The binder, a nanobody, covers two strands and an adjoining loop of a type 1 fimbrial protein from Morganellaceae. This surface offers backbone groups for hydrogen bonding alongside aliphatic and aromatic side chains.

Target sequence: MKDFTIKLIDCPVDTTVAVRFGGTRDASDRDILAIDQVSGGATNVGIALFEKDAVSQIKLYDDSQDVQITGTEINLDYVARYKATDAATPGPANGSAVYSIQYK

Starting nanobody: QVKLQESGGGLVQPGESLTLSCAVSVRIPNNNDLGWYRQAPGKQREMVASINNAGITNYLDSVKGRFTVSRDNTKNTVKLQMNSLKPEDTAIYYCNAVEGEDFEIRFYWGQGTQVTVSS

In silico complex, binder last:
Amino acid sequence: MKDFTIKLIDCPVDTTVAVRFGGTRDASDRDILAIDQVSGGATNVGIALFEKDAVSQIKLYDDSQDVQITGTEINLDYVARYKATDAATPGPANGSAVYSIQYK
Amino acid sequence: QVKLQESGGGLVQPGESLTLSCAVSVRIPNNNDLGWYRQAPGKQREMVASINNAGITNYLDSVKGRFTVSRDNTKNTVKLQMNSLKPEDTAIYYCNAVEGEDFEIRFYWGQGTQVTVSS
């Protein structure tokens, strides 16, 4: 489990947005990120994304919870967690996501 | 650094059309959105249209079917075609650019251009 923050800079006060995460889907669970396929890498594991509560999953290509923009700089907090898709094996488990703003 | 300059605003009658244009002073890296916001007096700023680098668009519900956003990456411009204009479209229209990288999302804004639809 790892917390991460996306900082919005010069953002439009009094508007509502959401974040959408994308990237390569896990082969067994299309709602989570695949890890990079490297020699000796972990198997049967992907990366699930969550709201700050670490319980409300943000599925790939779905919107996060709506966020009211209350200032010209705001922080959006999220959680990344490894999820076993079968009997996982140890090894490197890096992955990457792209993110974009969804306008409400 | 990044500068956005709108043009094409003015005074029109209901049902008429306008084309807004925005020049972007430098190319914004990949994973960027370009678009248009508007703000009427006494109202909150609202997103009108956006277009990403792949050409995927998003529109405010009240303008769908009337407004069309487009971008020309070779000229670093974004345009908003506004058809069937209504008095409720009266606002200052702002060009904007959005850049996301390194756990940041940064918004860039122009100075705005006035669009007035008289009755």

Residues are numbered sequentially along each chain, not by an antibody scheme. At the start, the binder's CDR3 loop pairs backbone to backbone with target Lys7 and Ile9. CDR1 and CDR2 meet target Tyr103, while the framework touches that tyrosine and target Pro12 and Asp14.

Every gain or loss described here, like every structure, is a computational estimate rather than a measurement. Each trial is built on and compared with the reference, the best design so far.

## Trial 1: positions 28 and 58

Ile28Leu and Asn58Gln have a positive predicted effect and become part of the reference. Neither residue at binder position 28 keeps contact with the target. Binder Asn58 only grazes target Tyr103, whereas Gln58 packs against it and hydrogen-bonds to its backbone. Glutamine's extra methylene may supply the reach, though the edits are not tested separately.

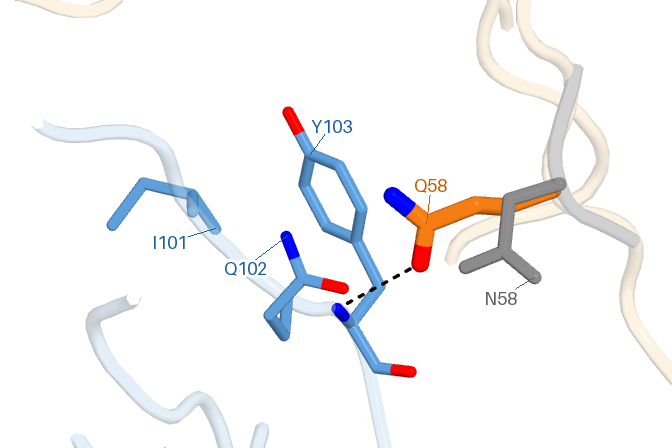
Asn58Gln near target Ile101, Gln102 and Tyr103, with the old side chain gray, the new one orange and target residues blue. These views use one predicted model apiece and draw its polar contacts as dashes; some don't hold up in repeat predictions, and the text doesn't count them.

## Trial 2: positions 105, 106 and 107

For Ile105Arg, Arg106Ser and Phe107Glu, the predicted effect is strongly negative. In the reference, binder Ile105 nestles among target Ile6, Leu8, Tyr99 and Ile101, and binder Phe107 covers target Asp10 through Pro12. Both lose that packing, while binder Ser106 only brushes target Ile9. The binder shifts, with position 105 pairing to target Thr5 and Lys7 instead of Lys7 and Ile9. Charges probably suit this largely nonpolar patch poorly.

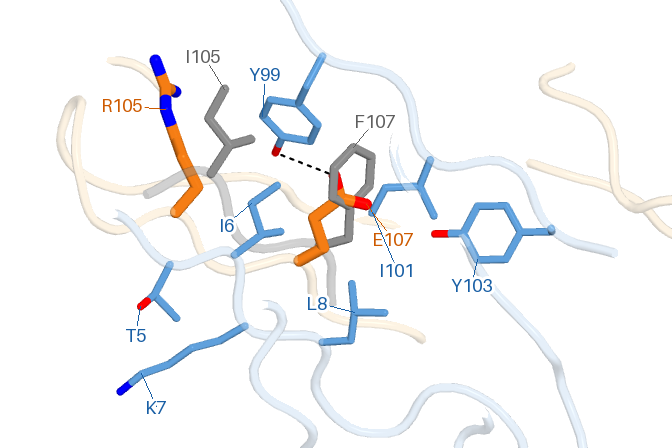
Phe107Glu and Ile105Arg near target Thr5 to Leu8 and Tyr99, with the old binder laid onto the new pose.

## Trial 3: positions 58, 98 and 103

Gln58Tyr, Val98Gly and Phe103His give a large negative predicted effect. The variant cannot be placed reliably, so only the old contacts offer clues. Binder Gln58's hydrogen bond is at risk, as is binder Phe103's packing against target Phe4. Glycine may also loosen CDR3.

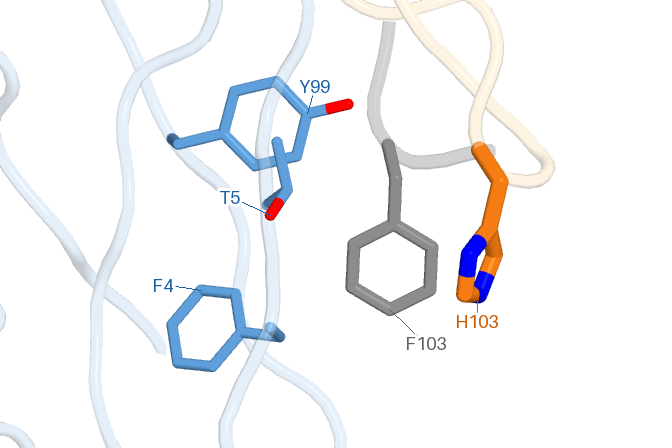
Phe103His overlaid on the reference pose, near target Phe4, Thr5 and Tyr99.

## Trial 4: positions 58, 104 and 106

The predicted effect of Gln58Leu, Glu104Gly and Arg106Asn is strongly negative, and no dependable binding geometry emerges. Leucine cannot reproduce glutamine's side-chain hydrogen bonding, and the other edits shorten two binder residues that rest against target Ile9.

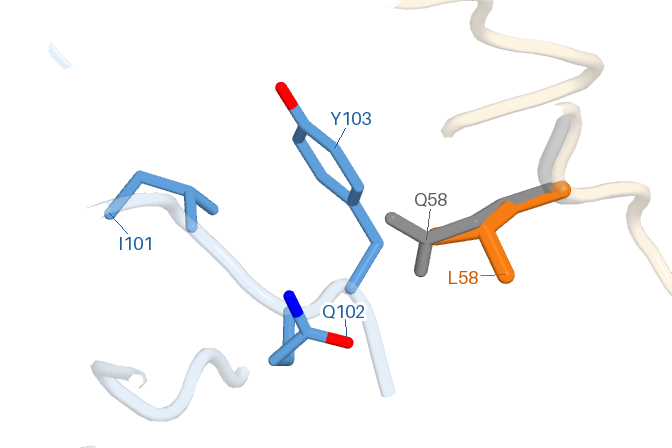
Gln58Leu overlaid on the reference pose, near target Ile101 to Tyr103.

## Trial 5: positions 33, 58 and 107

Asp33Val, Gln58Val and Phe107Asn are predicted to have a sharply negative effect, leaving the binder's placement uncertain. The valines remove polar groups that hydrogen-bond to target Tyr103, and asparagine probably cannot replace an aromatic ring against the target loop.

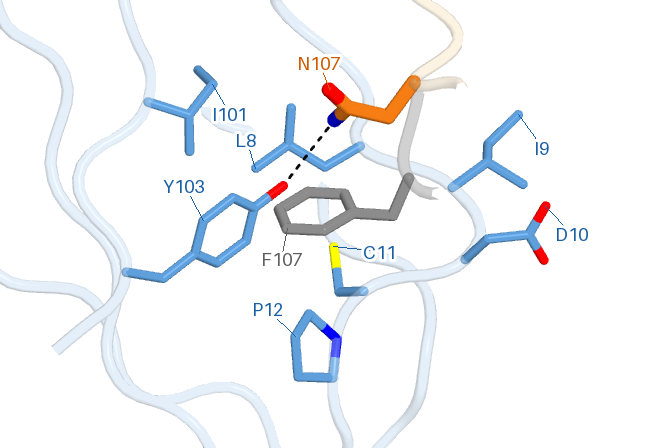
Phe107Asn beside target Leu8 to Pro12.

## Trial 6: positions 33, 104 and 105

With Asp33Ser, Glu104Pro and Ile105Tyr, the predicted effect is strongly negative. No trustworthy pose results. Proline may distort the paired binder strand, tyrosine may crowd the space isoleucine fills, and serine may fall short of target Tyr103.

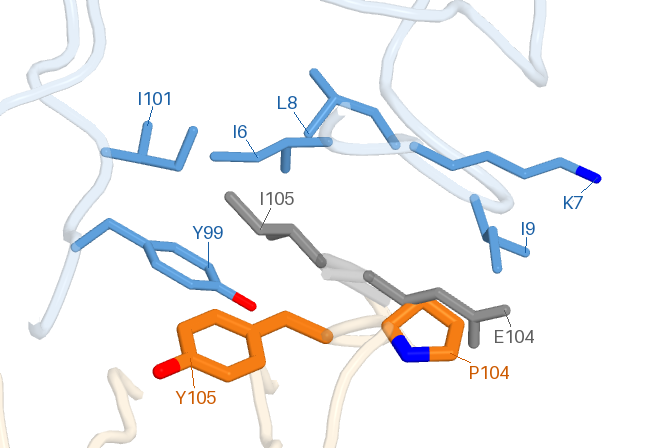
Ile105Tyr and Glu104Pro overlaid on the reference pose, near target Ile6 to Ile9.

## Trial 7: positions 58, 105 and 106

Gln58Asn, Ile105Gln and Arg106Phe have a large negative predicted effect, with no reliable model of the complex. Position 58 reverts to its shorter amide, and the binder's contact with target Ile9 is at stake. Glutamine at 105 would also put a polar group among hydrophobic target side chains, a likely cost.

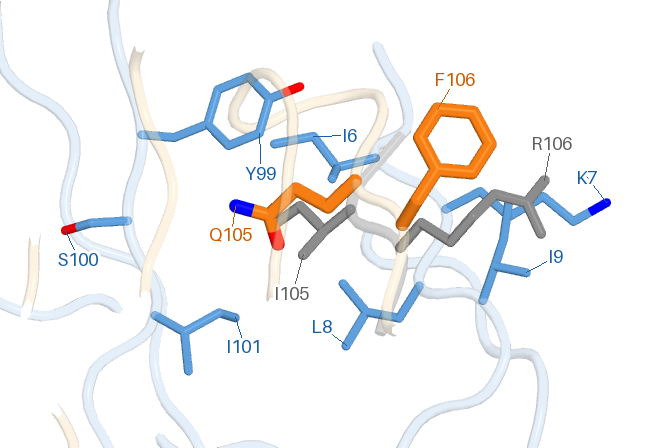
Ile105Gln and Arg106Phe overlaid on the reference pose, near target Ile6 to Ile9 and Tyr99 to Ile101.

## Trial 8: positions 58, 104 and 107

Combining Gln58Tyr, Glu104Ile and Phe107Trp gives a negative predicted effect. Binder Trp107 adds contacts with target Leu8, Ile101 and Tyr103, and binder Ile104 keeps target Ile9 but loses a hydrogen bond to target Tyr99. Meanwhile, binder positions 33, 50 and 58 all lose interactions with target Tyr103. The larger ring's gains apparently do not repay these losses.

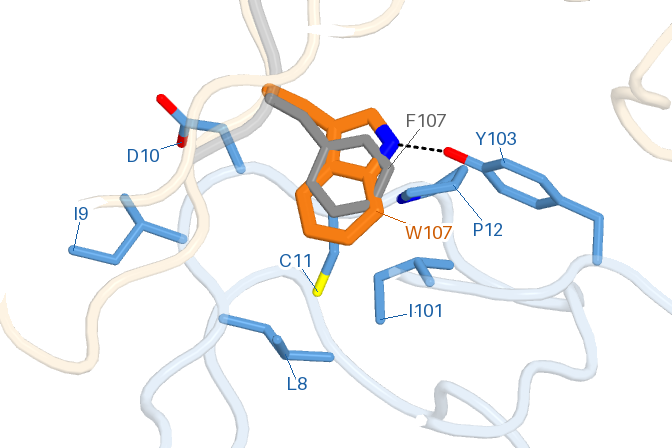
Phe107Trp beside target Leu8 to Pro12, Ile101 and Tyr103.

## Trial 9: positions 102, 103 and 104

For Asp102Gly, Phe103Leu and Glu104Ile, the predicted effect is positive, making this the new reference. A backbone hydrogen bond to target Tyr99 now comes from binder Gly102 instead of positions 103 and 104, perhaps helped by glycine's flexibility. Binder Leu103 reaches target Ile6 as well as Phe4, and binder Asp33 and Val98 settle against target Tyr103. Glu104Ile also appears in trial 8, so its own contribution is unclear.

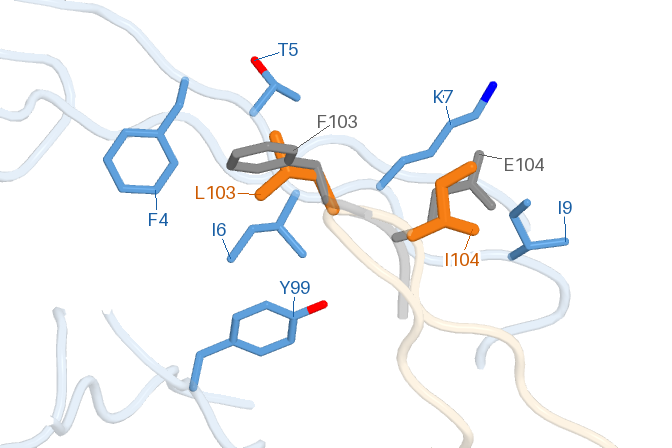
Phe103Leu and Glu104Ile near target Phe4, Ile6, Ile9 and Tyr99.

## Trial 10: positions 29, 100 and 104

Pro29Ser, Gly100Ile and Ile104Thr yield a positive predicted effect and are carried forward. Where binder Gly100 scarcely meets the target, Ile100 lies against target Tyr99 and Ser100, a plausible source of the gain. Binder Asn31 also acquires a hydrogen bond to target Tyr99's backbone, although binder Val98 loses its packing. Binder Thr104 stays against target Ile9, and position 29 still makes no lasting contact.

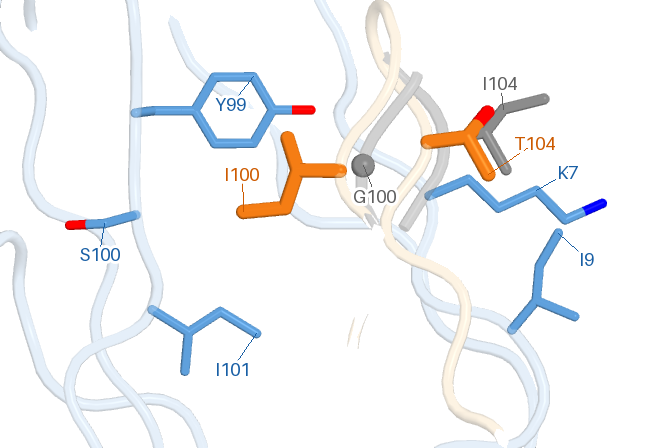
Ile104Thr and Gly100Ile near target Ile9, Tyr99 and Ser100.

## Trial 11: positions 50, 104 and 107

The predicted effect of Ser50Tyr, Thr104Leu and Phe107Ser is strongly negative, and the pose is unresolved. In the current reference, binder Phe107 touches target Leu8 and Ile101 as well as the loop, so serine would probably leave a gap. Tyrosine at binder position 50 may crowd target Tyr103.

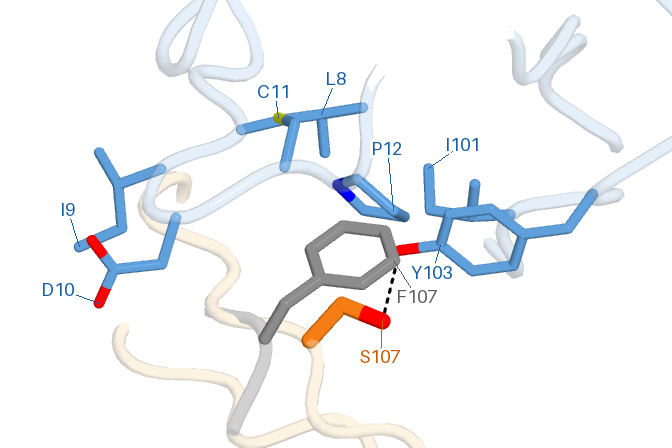
Phe107Ser beside target Leu8 to Pro12 and Ile101.

## Trial 12: positions 106 and 107

Arg106His and Phe107Tyr produce a large negative predicted effect, without a convincing placement. Tyrosine adds only a hydroxyl, but the site may not accommodate it. Alternatively, histidine may fail to replace arginine's long chain against target Ile9.

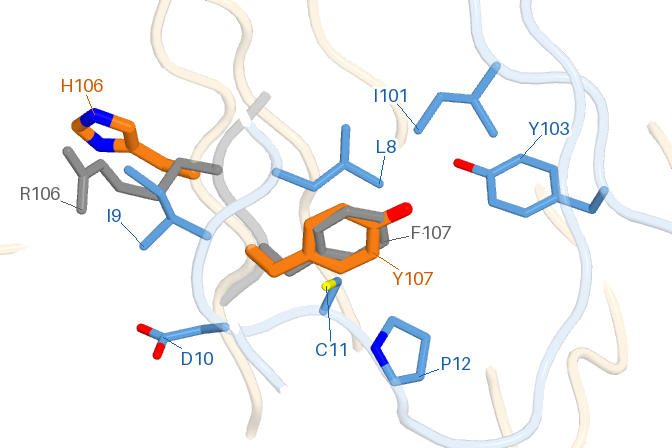
Phe107Tyr and Arg106His overlaid on the reference pose, near target Leu8 to Pro12.

## Trial 13: positions 50 and 100

With Ser50Arg and Ile100Leu, the predicted effect is negative. Both positions keep their packing partners, and binder Val98 regains target Tyr103. However, binder Gln58 loses a hydrogen bond that it makes to target Ile101's backbone in the reference, possibly because the bulky arginine disturbs it.

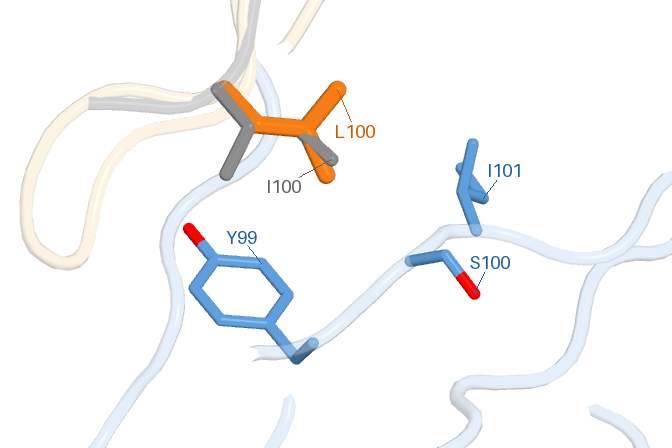
Ile100Leu beside target Tyr99, Ser100 and Ile101.

## Trial 14: positions 104 and 107

Thr104Ile and Phe107Leu have a strongly negative predicted effect, and the arrangement of the complex is uncertain. An earlier reference accommodates isoleucine at 104, so suspicion falls on binder Leu107, which lacks phenylalanine's broad, flat face for covering the target loop.

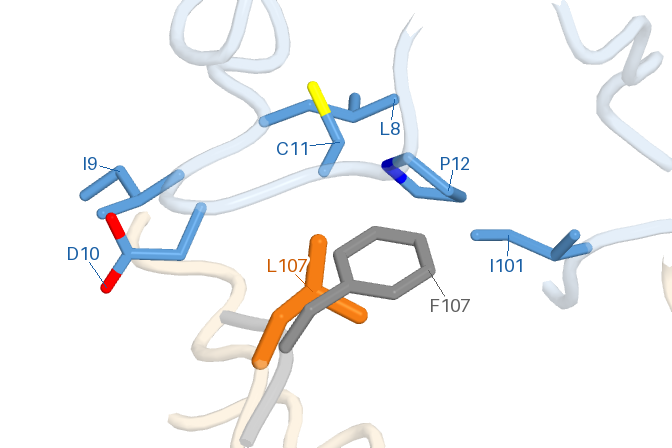
Phe107Leu overlaid on the reference pose, near target Leu8 to Pro12 and Ile101.

## Trial 15: positions 31 and 102

Asn31Leu and Gly102Trp are predicted to have a negative effect. Binder Trp102 keeps the main-chain hydrogen bond to target Tyr99 but adds no packing, while binder Leu31 loses asparagine's bond to that residue. Binder Gln58 also loses its bond to target Ile101 and its packing against target Tyr103. These losses plausibly explain the decline.

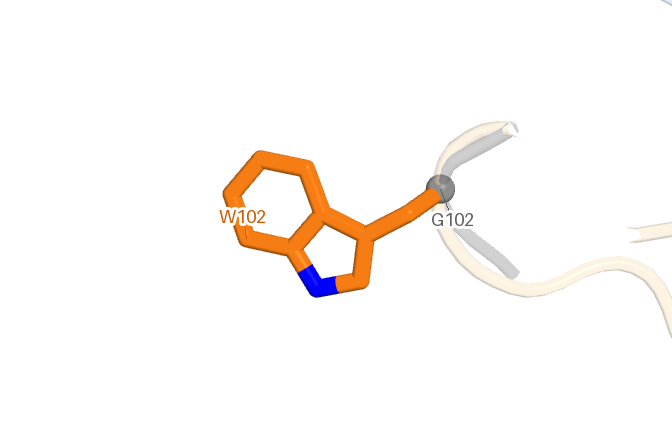
Gly102Trp, with no target residue close enough to draw.

## Trial 16: positions 31, 105 and 107

For Asn31Gly, Ile105Asp and Phe107Arg, the predicted effect is sharply negative. No credible pose is found. Keeping the old one would likely bury charges beside target Leu8 and Ile101, besides sacrificing binder Asn31's hydrogen bond.

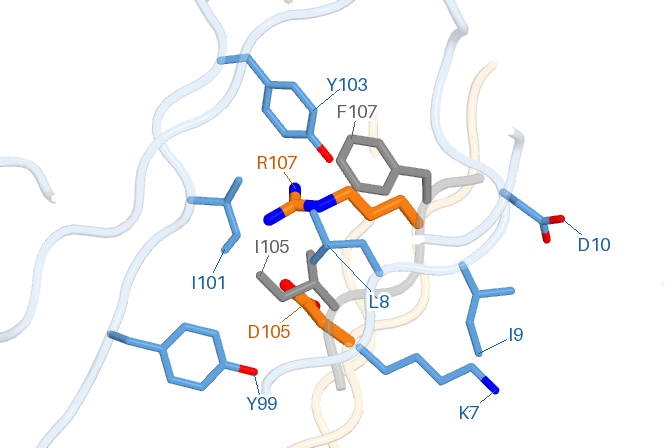
Ile105Asp and Phe107Arg near target Leu8, Tyr99 and Ile101.

## Trial 17: positions 50 and 106

Ser50Asp and Arg106Pro bring a large negative predicted effect. The binder adopts a different pose: its Asp50 forms a salt bridge with target Lys2 instead of touching Tyr103, and its Pro106 leaves target Ile9 to skim Gly95 and Ser96. Proline's constrained backbone may disrupt the strand pairing on either side.

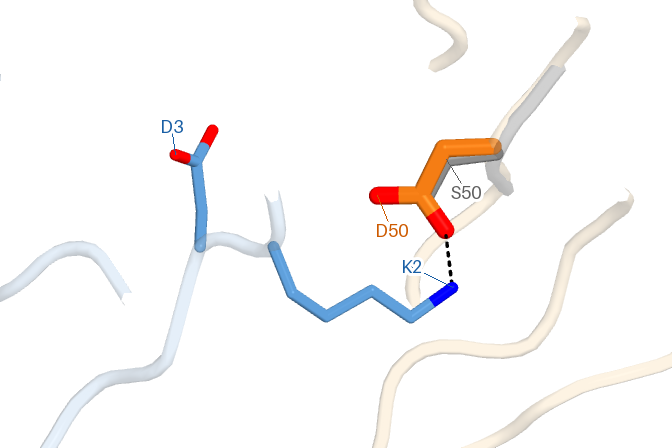
Ser50Asp near target Lys2 and Asp3, with the old binder laid onto the new pose.

## Trial 18: positions 31, 33 and 107

The predicted effect of Asn31Tyr, Asp33Ala and Phe107Glu is strongly negative, with no well-defined binding mode. The edits replace hydrogen-bond partners of target Tyr99 and Tyr103 and exchange a well-packed ring for a charge, any of which could contribute.

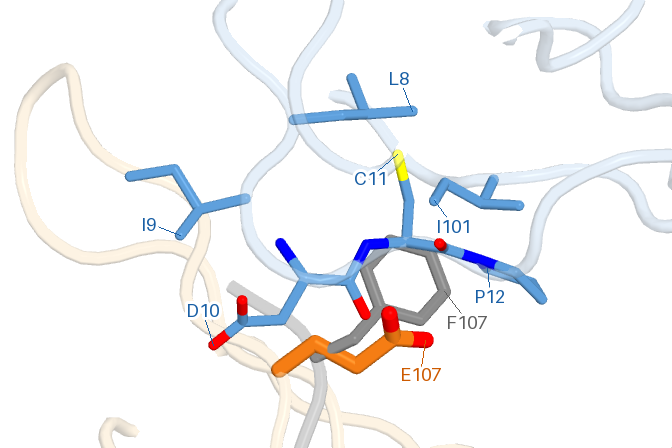
Phe107Glu overlaid on the reference pose, near target Leu8 to Pro12 and Ile101.

## What this target wants

The best design is the reference from trial 10, carrying Ile28Leu, Pro29Ser, Asn58Gln, Gly100Ile, Asp102Gly, Phe103Leu and Glu104Thr. Their combined predicted effect relative to the start is strongly positive, and the interface is modelled with confidence.

Final nanobody: QVKLQESGGGLVQPGESLTLSCAVSVRLSNNNDLGWYRQAPGKQREMVASINNAGITQYLDSVKGRFTVSRDNTKNTVKLQMNSLKPEDTAIYYCNAVEIEGLTIRFYWGQGTQVTVSS

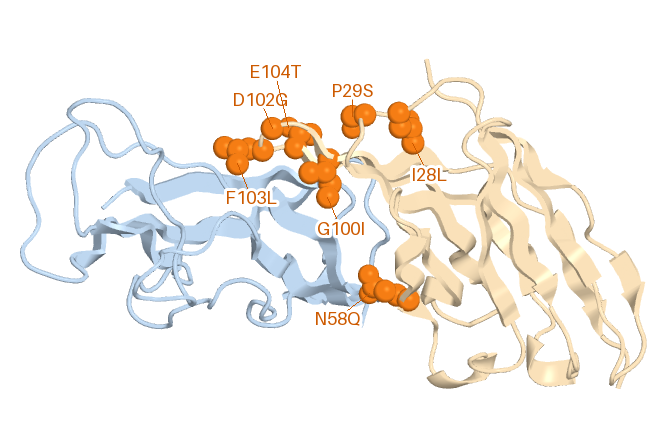
The final complex, with the target pale blue, the binder pale orange and side chains that differ from the start as orange spheres.

The predictions favor a CDR3 whose positions 103, 105 and 107 pair with the backbone of target Lys7 and Ile9. Binder Ile105 supplies a branched hydrophobic side chain among target Ile6, Leu8, Tyr99 and Ile101. Binder Arg106 lays a long chain against target Ile9, and binder Phe107 puts a plain aromatic ring against the target loop. Every trial altering these three has a negative predicted effect, although none changes one alone.

Nearby, the favored binder combination is aliphatic residues at 100 and 103, glycine at 102, and threonine or isoleucine at 104. Around target Tyr99, Ile101 and Tyr103, the predictions prefer hydrogen-bonding side chains from binder Asn31, Asp33 and Gln58, with a small serine at 50. Framework Tyr37, Gln44, Met47 and Trp109 also touch the target but remain untested.

The predictions argue against charged or polar replacements at binder positions 105 and 107, proline within the paired strand, and extra bulk that comes at the expense of surrounding hydrogen bonds.